# Fitting a minibinder to a molybdopterin synthase sulfur carrier subunit

The surface this binder covers is a patchwork of strands, loops and a short stretch of helix, where hydrophobic side chains lie among polar ones. It belongs to the molybdopterin synthase sulfur carrier subunit from Aureispira, and the sequence here may be one domain of that protein.

Target: MKINIKYFGLLVELIGKNEETLLLSDVCTVTTLINSLVEHYPQLEGKQFKVAVNQCLAAKDVLISEQDEVALLPPFAGG

The starting binder is a helical protein of 71 residues: STPMERFQEDLRIILGSRRFAEARIARYKREVKEAAAEGSPDLGMYIRLFHAFRNQKATLEQMLRKLLASQ

Modelled complex:
Amino acid sequence: MKINIKYFGLLVELIGKNEETLLLSDVCTVTTLINSLVEHYPQLEGKQFKVAVNQCLAAKDVLISEQDEVALLPPFAGG
Amino acid sequence: STPMERFQEDLRIILGSRRFAEARIARYKREVKEAAAEGSPDLGMYIRLFHAFRNQKATLEQMLRKLLASQ
């Protein structure tokens, strides 16, 4: 399935883009998404970023669909 | 973690991300002004970054409203 991902905070500068579409497996959780992002961008490995689904921060087992708004937030923003 | 701990963590993340976006908005607004004055080839990039962080701030404010409404 195709997922559009928006990168927040320092991630815009770290990745070099503010959003992109990734092709992922047909069954995708927040955990599945994170694992795929680390494979695509090794510089993300070991960082505890958060995922928002439809403007709500989401737990790791939440399912993601192609219609969802997905955002990646860095762990160090504000904290 | 408890529901209160999760709420507090989510609140910290959203507020921190908003502060970061605000700082970047101010930075790239200055970079746009300087790049325009100098005729820098980077002007377009700074304009896109300025708007990207303005859009992020707006989304974070919506996320904050949704979090507070869930209480």

Every structure and outcome below comes from computation, and none from measurement. Each round makes swaps in the running best and compares the result with it.

## Round 1: p.Gly16Trp and p.Gln62Tyr

Problem: What happens when each of the binder's two contacting helices gains an aromatic ring?

Solution: Predicted binding is reduced. In helix 1, Trp16 reaches target Phe76, where glycine had no steady partner. In helix 2, Tyr62 still rests on target Gln55 but lacks glutamine's hydrogen bond to it, and binder Lys66 stops packing there. These losses may outweigh the new contact, though the swaps are not tested separately.

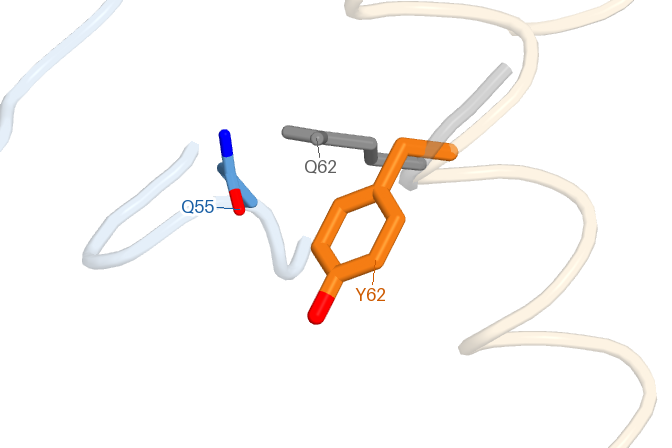
p.Gln62Tyr beside target Gln55, with the old side chain gray, the new one orange and target residues blue. Only one of the repeated predictions is pictured each time, with dashes for its possible hydrogen bonds; the discussion ignores those that don't recur across predictions.

## Round 2: p.Asp10Glu and p.Phe53Asn

Problem: How does the binder fare with a longer acid in helix 1 and a small amide in helix 2?

Solution: Computed binding goes down sharply. Asp10 lay against target Leu57, and Phe53 against target Gly9 and Val12. The variant cannot be placed reliably, so its contacts are unknown. Losing a broad hydrophobic ring is one plausible cause.

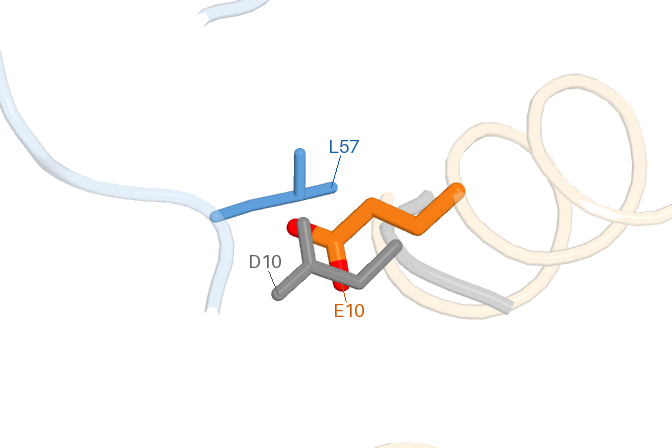
p.Asp10Glu near target Leu57.

## Round 3: p.Gln56Tyr and p.Leu60Asp

Problem: What do a ring and an acid do on successive turns of helix 2?

Solution: This is a much poorer predicted binder. Gln56 hydrogen-bonded to the backbone of target Tyr7 and Gly9, and both original residues touched target Phe8. No dependable binding arrangement emerges. Tyrosine may not reproduce the amide's bonds, and aspartate may be costly to bury beside a ring.

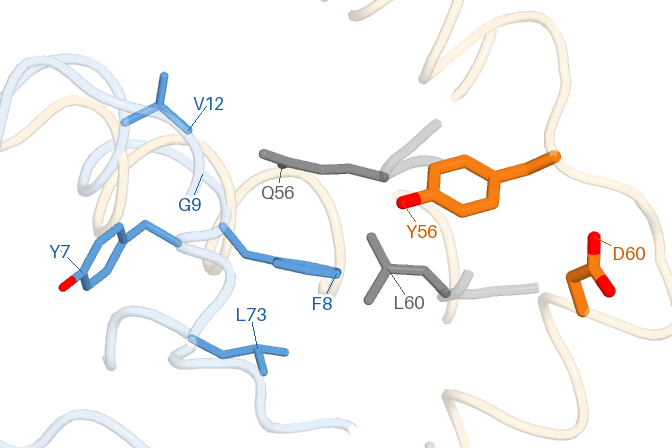
p.Gln56Tyr and p.Leu60Asp overlaid on the earlier design's pose, near target Tyr7, Phe8 and Gly9.

## Round 4: p.Asn55Asp

Problem: Does turning an amide into an acid in helix 2 matter?

Solution: Predicted binding is improved, and Asp55 joins the running best. Asn55 had no lasting contact, whereas Asp55 sits against target Phe8. Binder Ile13 leaves target Lys50, and binder Phe20 now lies by target Phe76 and Ala77. An acid touching a ring does not readily explain the gain, so the broader rearrangement may contribute.

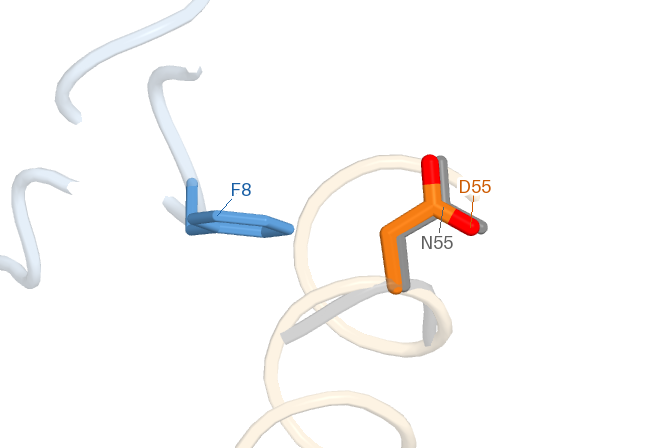
p.Asn55Asp beside target Phe8, with the old binder overlaid on the new pose.

## Round 5: p.Phe20Trp

Problem: What follows from enlarging this ring in helix 1?

Solution: The swap is predicted to be damaging. Phe20 contacted target Phe76 and Ala77, but Trp20 settles on target Gly9 and Leu10, while binder Ile13 returns to target Lys50. The larger ring may fit poorly beside the target's C-terminal tail.

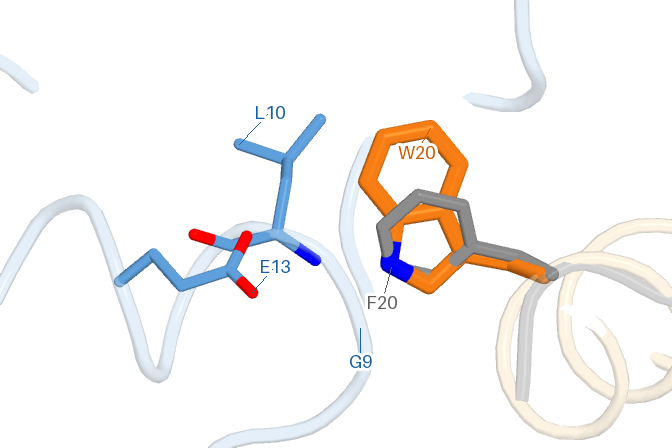
p.Phe20Trp near target Gly9, Leu10 and Glu13, with the old binder overlaid on the new pose.

## Round 6: p.Phe20Trp and p.Leu60Ile

Problem: What if that tryptophan comes with a leucine isomer in helix 2?

Solution: Computed binding falls steeply. Trp20 again moves to target Gly9 and Leu10. Ile60 meets target Phe8, whereas Leu60 only grazed target Leu73. The binder shifts, gaining polar bonds to target Glu13 but losing the backbone hydrogen bond between its Ala52 and target Gly9. Since the drop exceeds that of tryptophan alone, isoleucine probably adds to the cost.

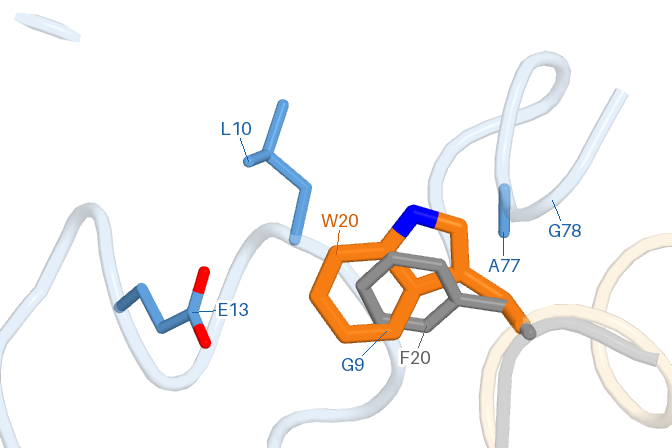
p.Phe20Trp near target Gly9, Leu10, Glu13 and Ala77, with the old binder overlaid on the new pose.

## Round 7: p.Arg6Met

Problem: How does a neutral side chain compare with arginine early in helix 1?

Solution: The variant is a poorer predicted binder. Arg6 hydrogen-bonded to the backbone of target Leu57, while methionine has no side-chain donor and finds no regular partner. The binder moves, and its Ala52 separates from target Gly9. Arginine may therefore anchor this end of the helix.

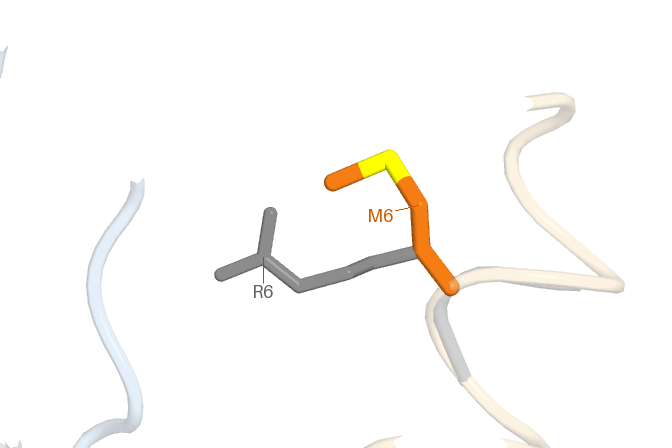
p.Arg6Met, with the old binder overlaid on the new pose and no target residue near enough to draw.

## Round 8: p.Ile13Val and p.Leu49Ala

Problem: What is the effect of shortening one hydrophobic side chain in each helix?

Solution: Predicted binding is greatly reduced. Position 13 trades target Leu57 for target Lys50 and Leu73. Ala49 gives up leucine's contacts with target Leu10 and Glu13, and the displaced binder's Ala52 leaves target Gly9 and Val12. The longer side chains probably help seat the helices, though their separate shares are unknown.

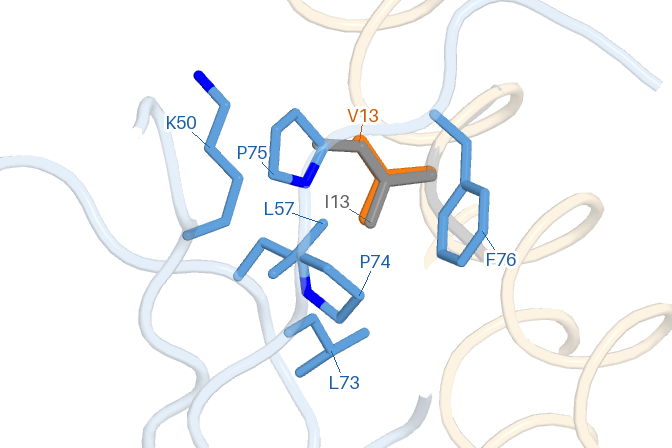
p.Ile13Val near target Lys50, Leu57 and Leu73, with the old binder overlaid on the new pose.

## Round 9: p.Phe53Asn

Problem: What does this helix 2 swap do on its own?

Solution: It is predicted to be highly damaging. Phe53 covered target Gly9 and Leu10, but asparagine only brushes Gly9, and neighbouring binder Ala52 loses its backbone bond there. Glycine leaves the target's main chain exposed, and a broad ring seems suited to covering it. This swap could also account for round 2.

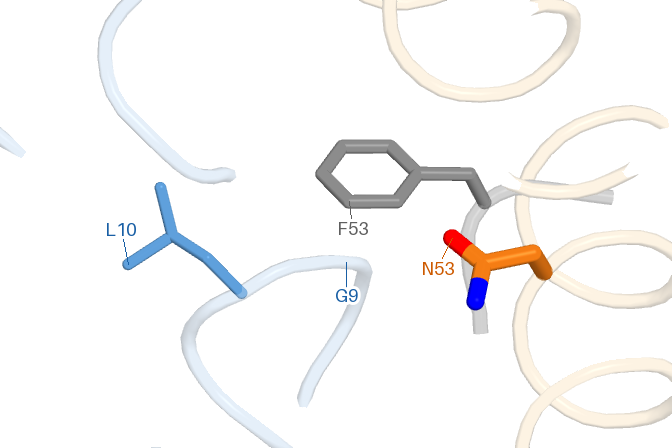
p.Phe53Asn beside target Gly9 and Leu10.

## Round 10: p.Gly16Met and p.Phe20Gln

Problem: How do two flexible side chains perform a turn apart in helix 1?

Solution: Computed binding goes up, and both swaps enter the running best. Met16 lies against target Phe76, which glycine scarcely reached. Gln20 keeps phenylalanine's contact with that residue and adds hydrogen bonds to the backbone of target Pro75 and Phe76. An amide can satisfy exposed backbone groups in the tail, although either swap could supply the gain.

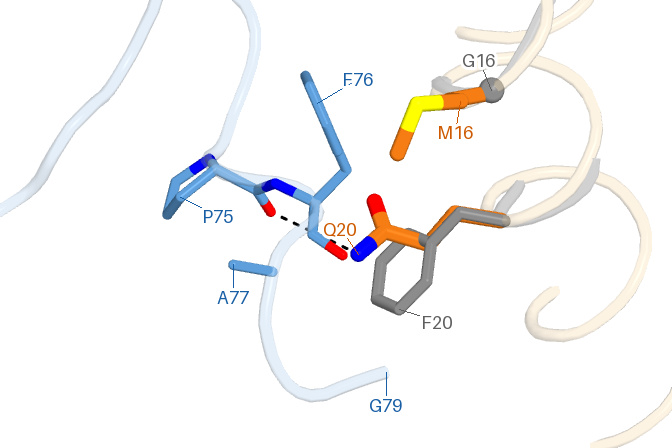
p.Phe20Gln and p.Gly16Met near target Pro75, Phe76 and Ala77.

## Round 11: p.Glu22Lys and p.Phe53Tyr

Problem: What comes of a charge reversal in helix 1 and an added hydroxyl in helix 2?

Solution: The pair is predicted to be advantageous, and both swaps are carried forward. Tyr53 preserves the ring's coverage of target Gly9 and Leu10 and adds a hydrogen bond to the Leu10 backbone. Neither residue at position 22 steadily touches the target. Tyrosine is the likelier contributor, but a longer-range charge effect remains possible.

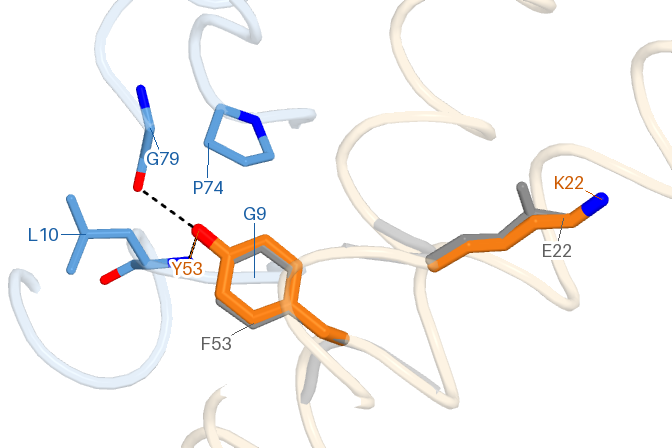
p.Phe53Tyr and p.Glu22Lys, with target Gly9, Leu10 and Pro74.

## Round 12: p.Asp55Lys and p.Leu60Phe

Problem: How does helix 2 respond to a positive charge and an extra ring?

Solution: The result is a far poorer predicted binder. Asp55 rested on target Phe8, whereas Lys55 comes close to the similarly charged target Lys6. Phe60 presses on target Phe8 and Leu73, where leucine made only glancing contact with the latter. The binder shifts, breaking the salt bridge from its Arg48 to target Glu13. Repulsion, crowding or both could be responsible.

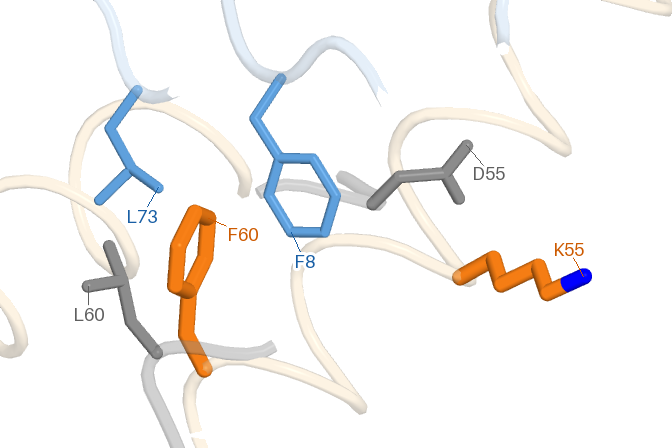
p.Leu60Phe and p.Asp55Lys near target Phe8 and Leu73.

## Round 13: p.Gln20Phe and p.Gln56Asn

Problem: What if position 20 regains its ring while the amide at 56 is shortened?

Solution: Predicted binding is reduced. Phe20 touches target Gly9, Leu10 and Phe76 but cannot make glutamine's bond to the Phe76 backbone. Asn56 bonds to the backbone of target Tyr7 and Gly9, yet loses Gln56's contacts with target Leu73 and Pro74. The binder also repositions, taking its Met45 and Arg48 off target Glu13. Either glutamine may help hold the earlier arrangement.

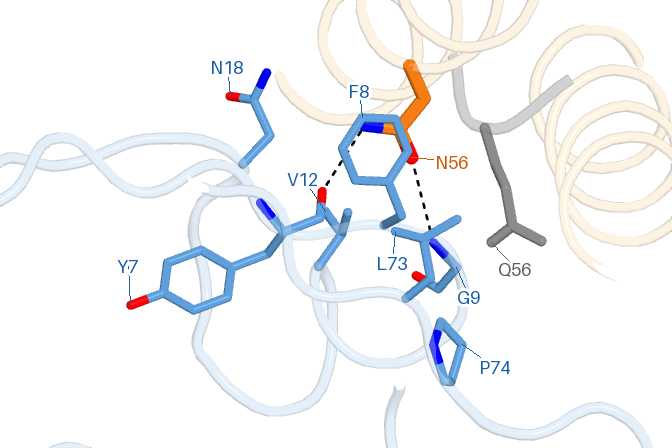
p.Gln56Asn near target Tyr7, Phe8, Gly9, Leu73 and Pro74.

## Round 14: p.Asp10Trp and p.Gln62Asp

Problem: What happens with a large ring in helix 1 and an acid late in helix 2?

Solution: Computed binding drops heavily. Asp10 touched only target Leu57, while Trp10 also reaches target Ala52, Cys56 and Leu73. Position 62 skims target Gln55 both before and after. The binder is displaced, with its Ile14 leaving target Leu57 and its Met45 and Arg48 leaving target Glu13. Tryptophan may act as a wedge, gaining local contact at the expense of the overall fit.

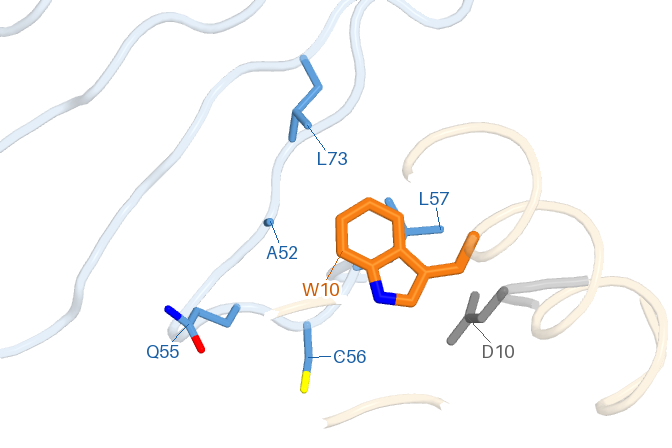
p.Asp10Trp among target Ala52, Cys56, Leu57 and Leu73.

## Round 15: p.Gln8Glu and p.Met16Gly

Problem: How does helix 1 fare with an extra acid and its original glycine?

Solution: Predicted binding is essentially unchanged, and the running best stays as it is. Position 8 has no steady target partner in either form, and Gly16 loses most of methionine's contact with target Phe76. Unless the swaps offset each other, that contact matters little, which points toward Gln20 as the main contributor in round 10.

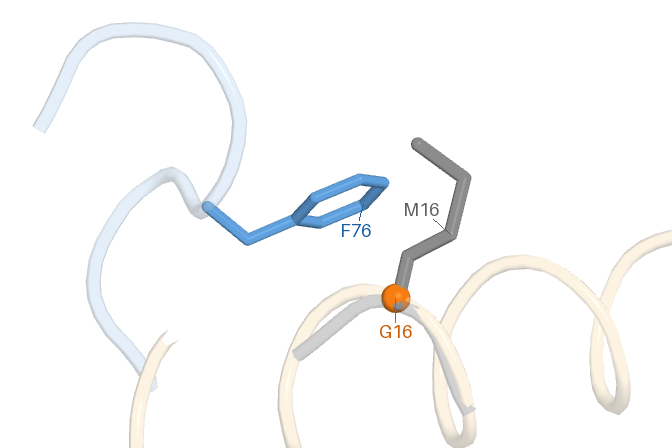
p.Met16Gly beside target Phe76.

## Round 16: p.Thr59Ile

Problem: What does replacing a hydroxyl with a hydrocarbon branch do in helix 2?

Solution: The swap is predicted to be tolerated, with no clear gain, so Thr59 stays. Both side chains lie against target Phe8. Their similar branched shapes may matter more here than their polarity.

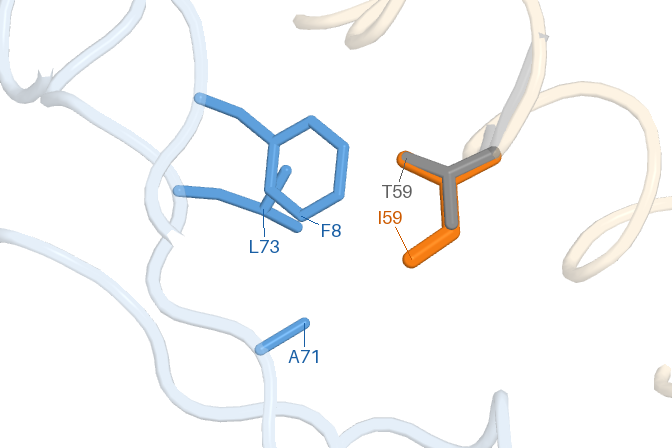
p.Thr59Ile near target Phe8, Ala71 and Leu73.

## Round 17: p.Met16Leu and p.Arg48Pro

Problem: What results from leucine in helix 1 and proline in helix 2?

Solution: Predicted binding is much reduced. Leu16 keeps methionine's contact with target Phe76, but Pro48 loses arginine's packing and salt bridge with target Glu13. Nearby, binder Met45 leaves Glu13 and binder Leu49 leaves target Leu10. Proline lacks the backbone hydrogen that a helix uses for bonding, making it the likelier cause.

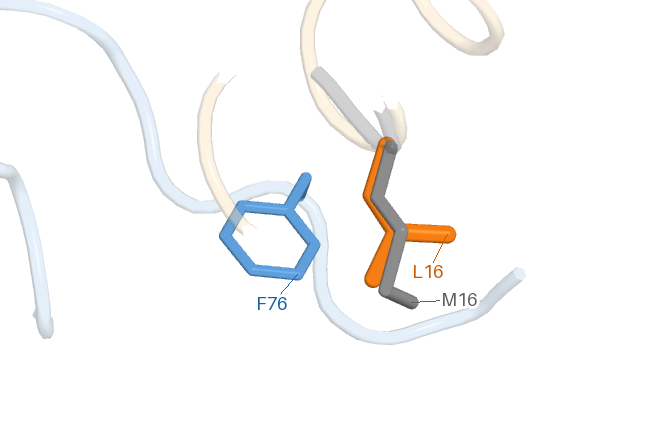
p.Met16Leu beside target Phe76.

## The resulting design

The overall best is the round 11 design, carrying p.Gly16Met, p.Phe20Gln, p.Glu22Lys, p.Phe53Tyr and p.Asn55Asp. It is a far better predicted binder than the start, and its interface is modelled with confidence.

Final sequence: STPMERFQEDLRIILMSRRQAKARIARYKREVKEAAAEGSPDLGMYIRLFHAYRDQKATLEQMLRKLLASQ

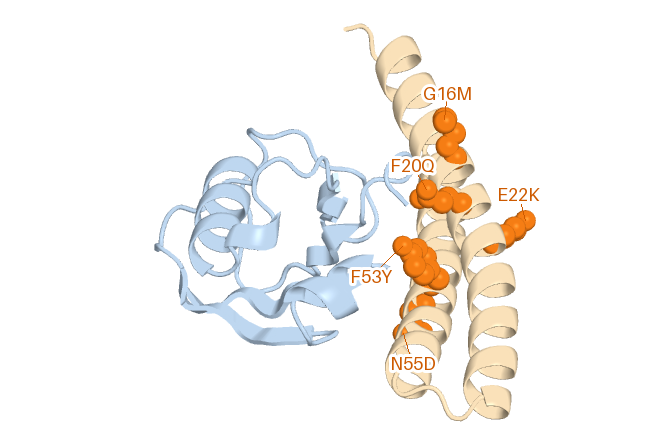
The final complex, with the target pale blue, the binder pale orange and side chains that differ from the start as orange spheres.

## What this target wants from a binder

The predictions favor close packing combined with hydrogen bonds to the target's exposed backbone. Around target Phe8, Gly9 and Leu10, they favor an aromatic ring at binder position 53, with tyrosine adding a backbone bond, along with aspartate at 55 and glutamine at 56. Binder Ala52 bonds backbone to backbone with target Gly9, while position 59 accepts threonine or isoleucine.

At the edges, the favored design uses Gln20 for the backbone of target Phe76, Arg6 for the backbone of target Leu57, and Arg48 with Leu49 for target Glu13. Binder Ile13, Ile14 and Met63 cover target Leu57. Position 16 appears more permissive.

The predictions disfavor asparagine at binder position 53, tryptophan at 20 and methionine at 6. Paired swaps also suggest avoiding bulk at 10, proline at 48, lysine at 55, shorter side chains at 13 and 49, and replacing Gln56 or Leu60. Extra local contact is a poor bargain in these models when it moves the rest of the binder out of place.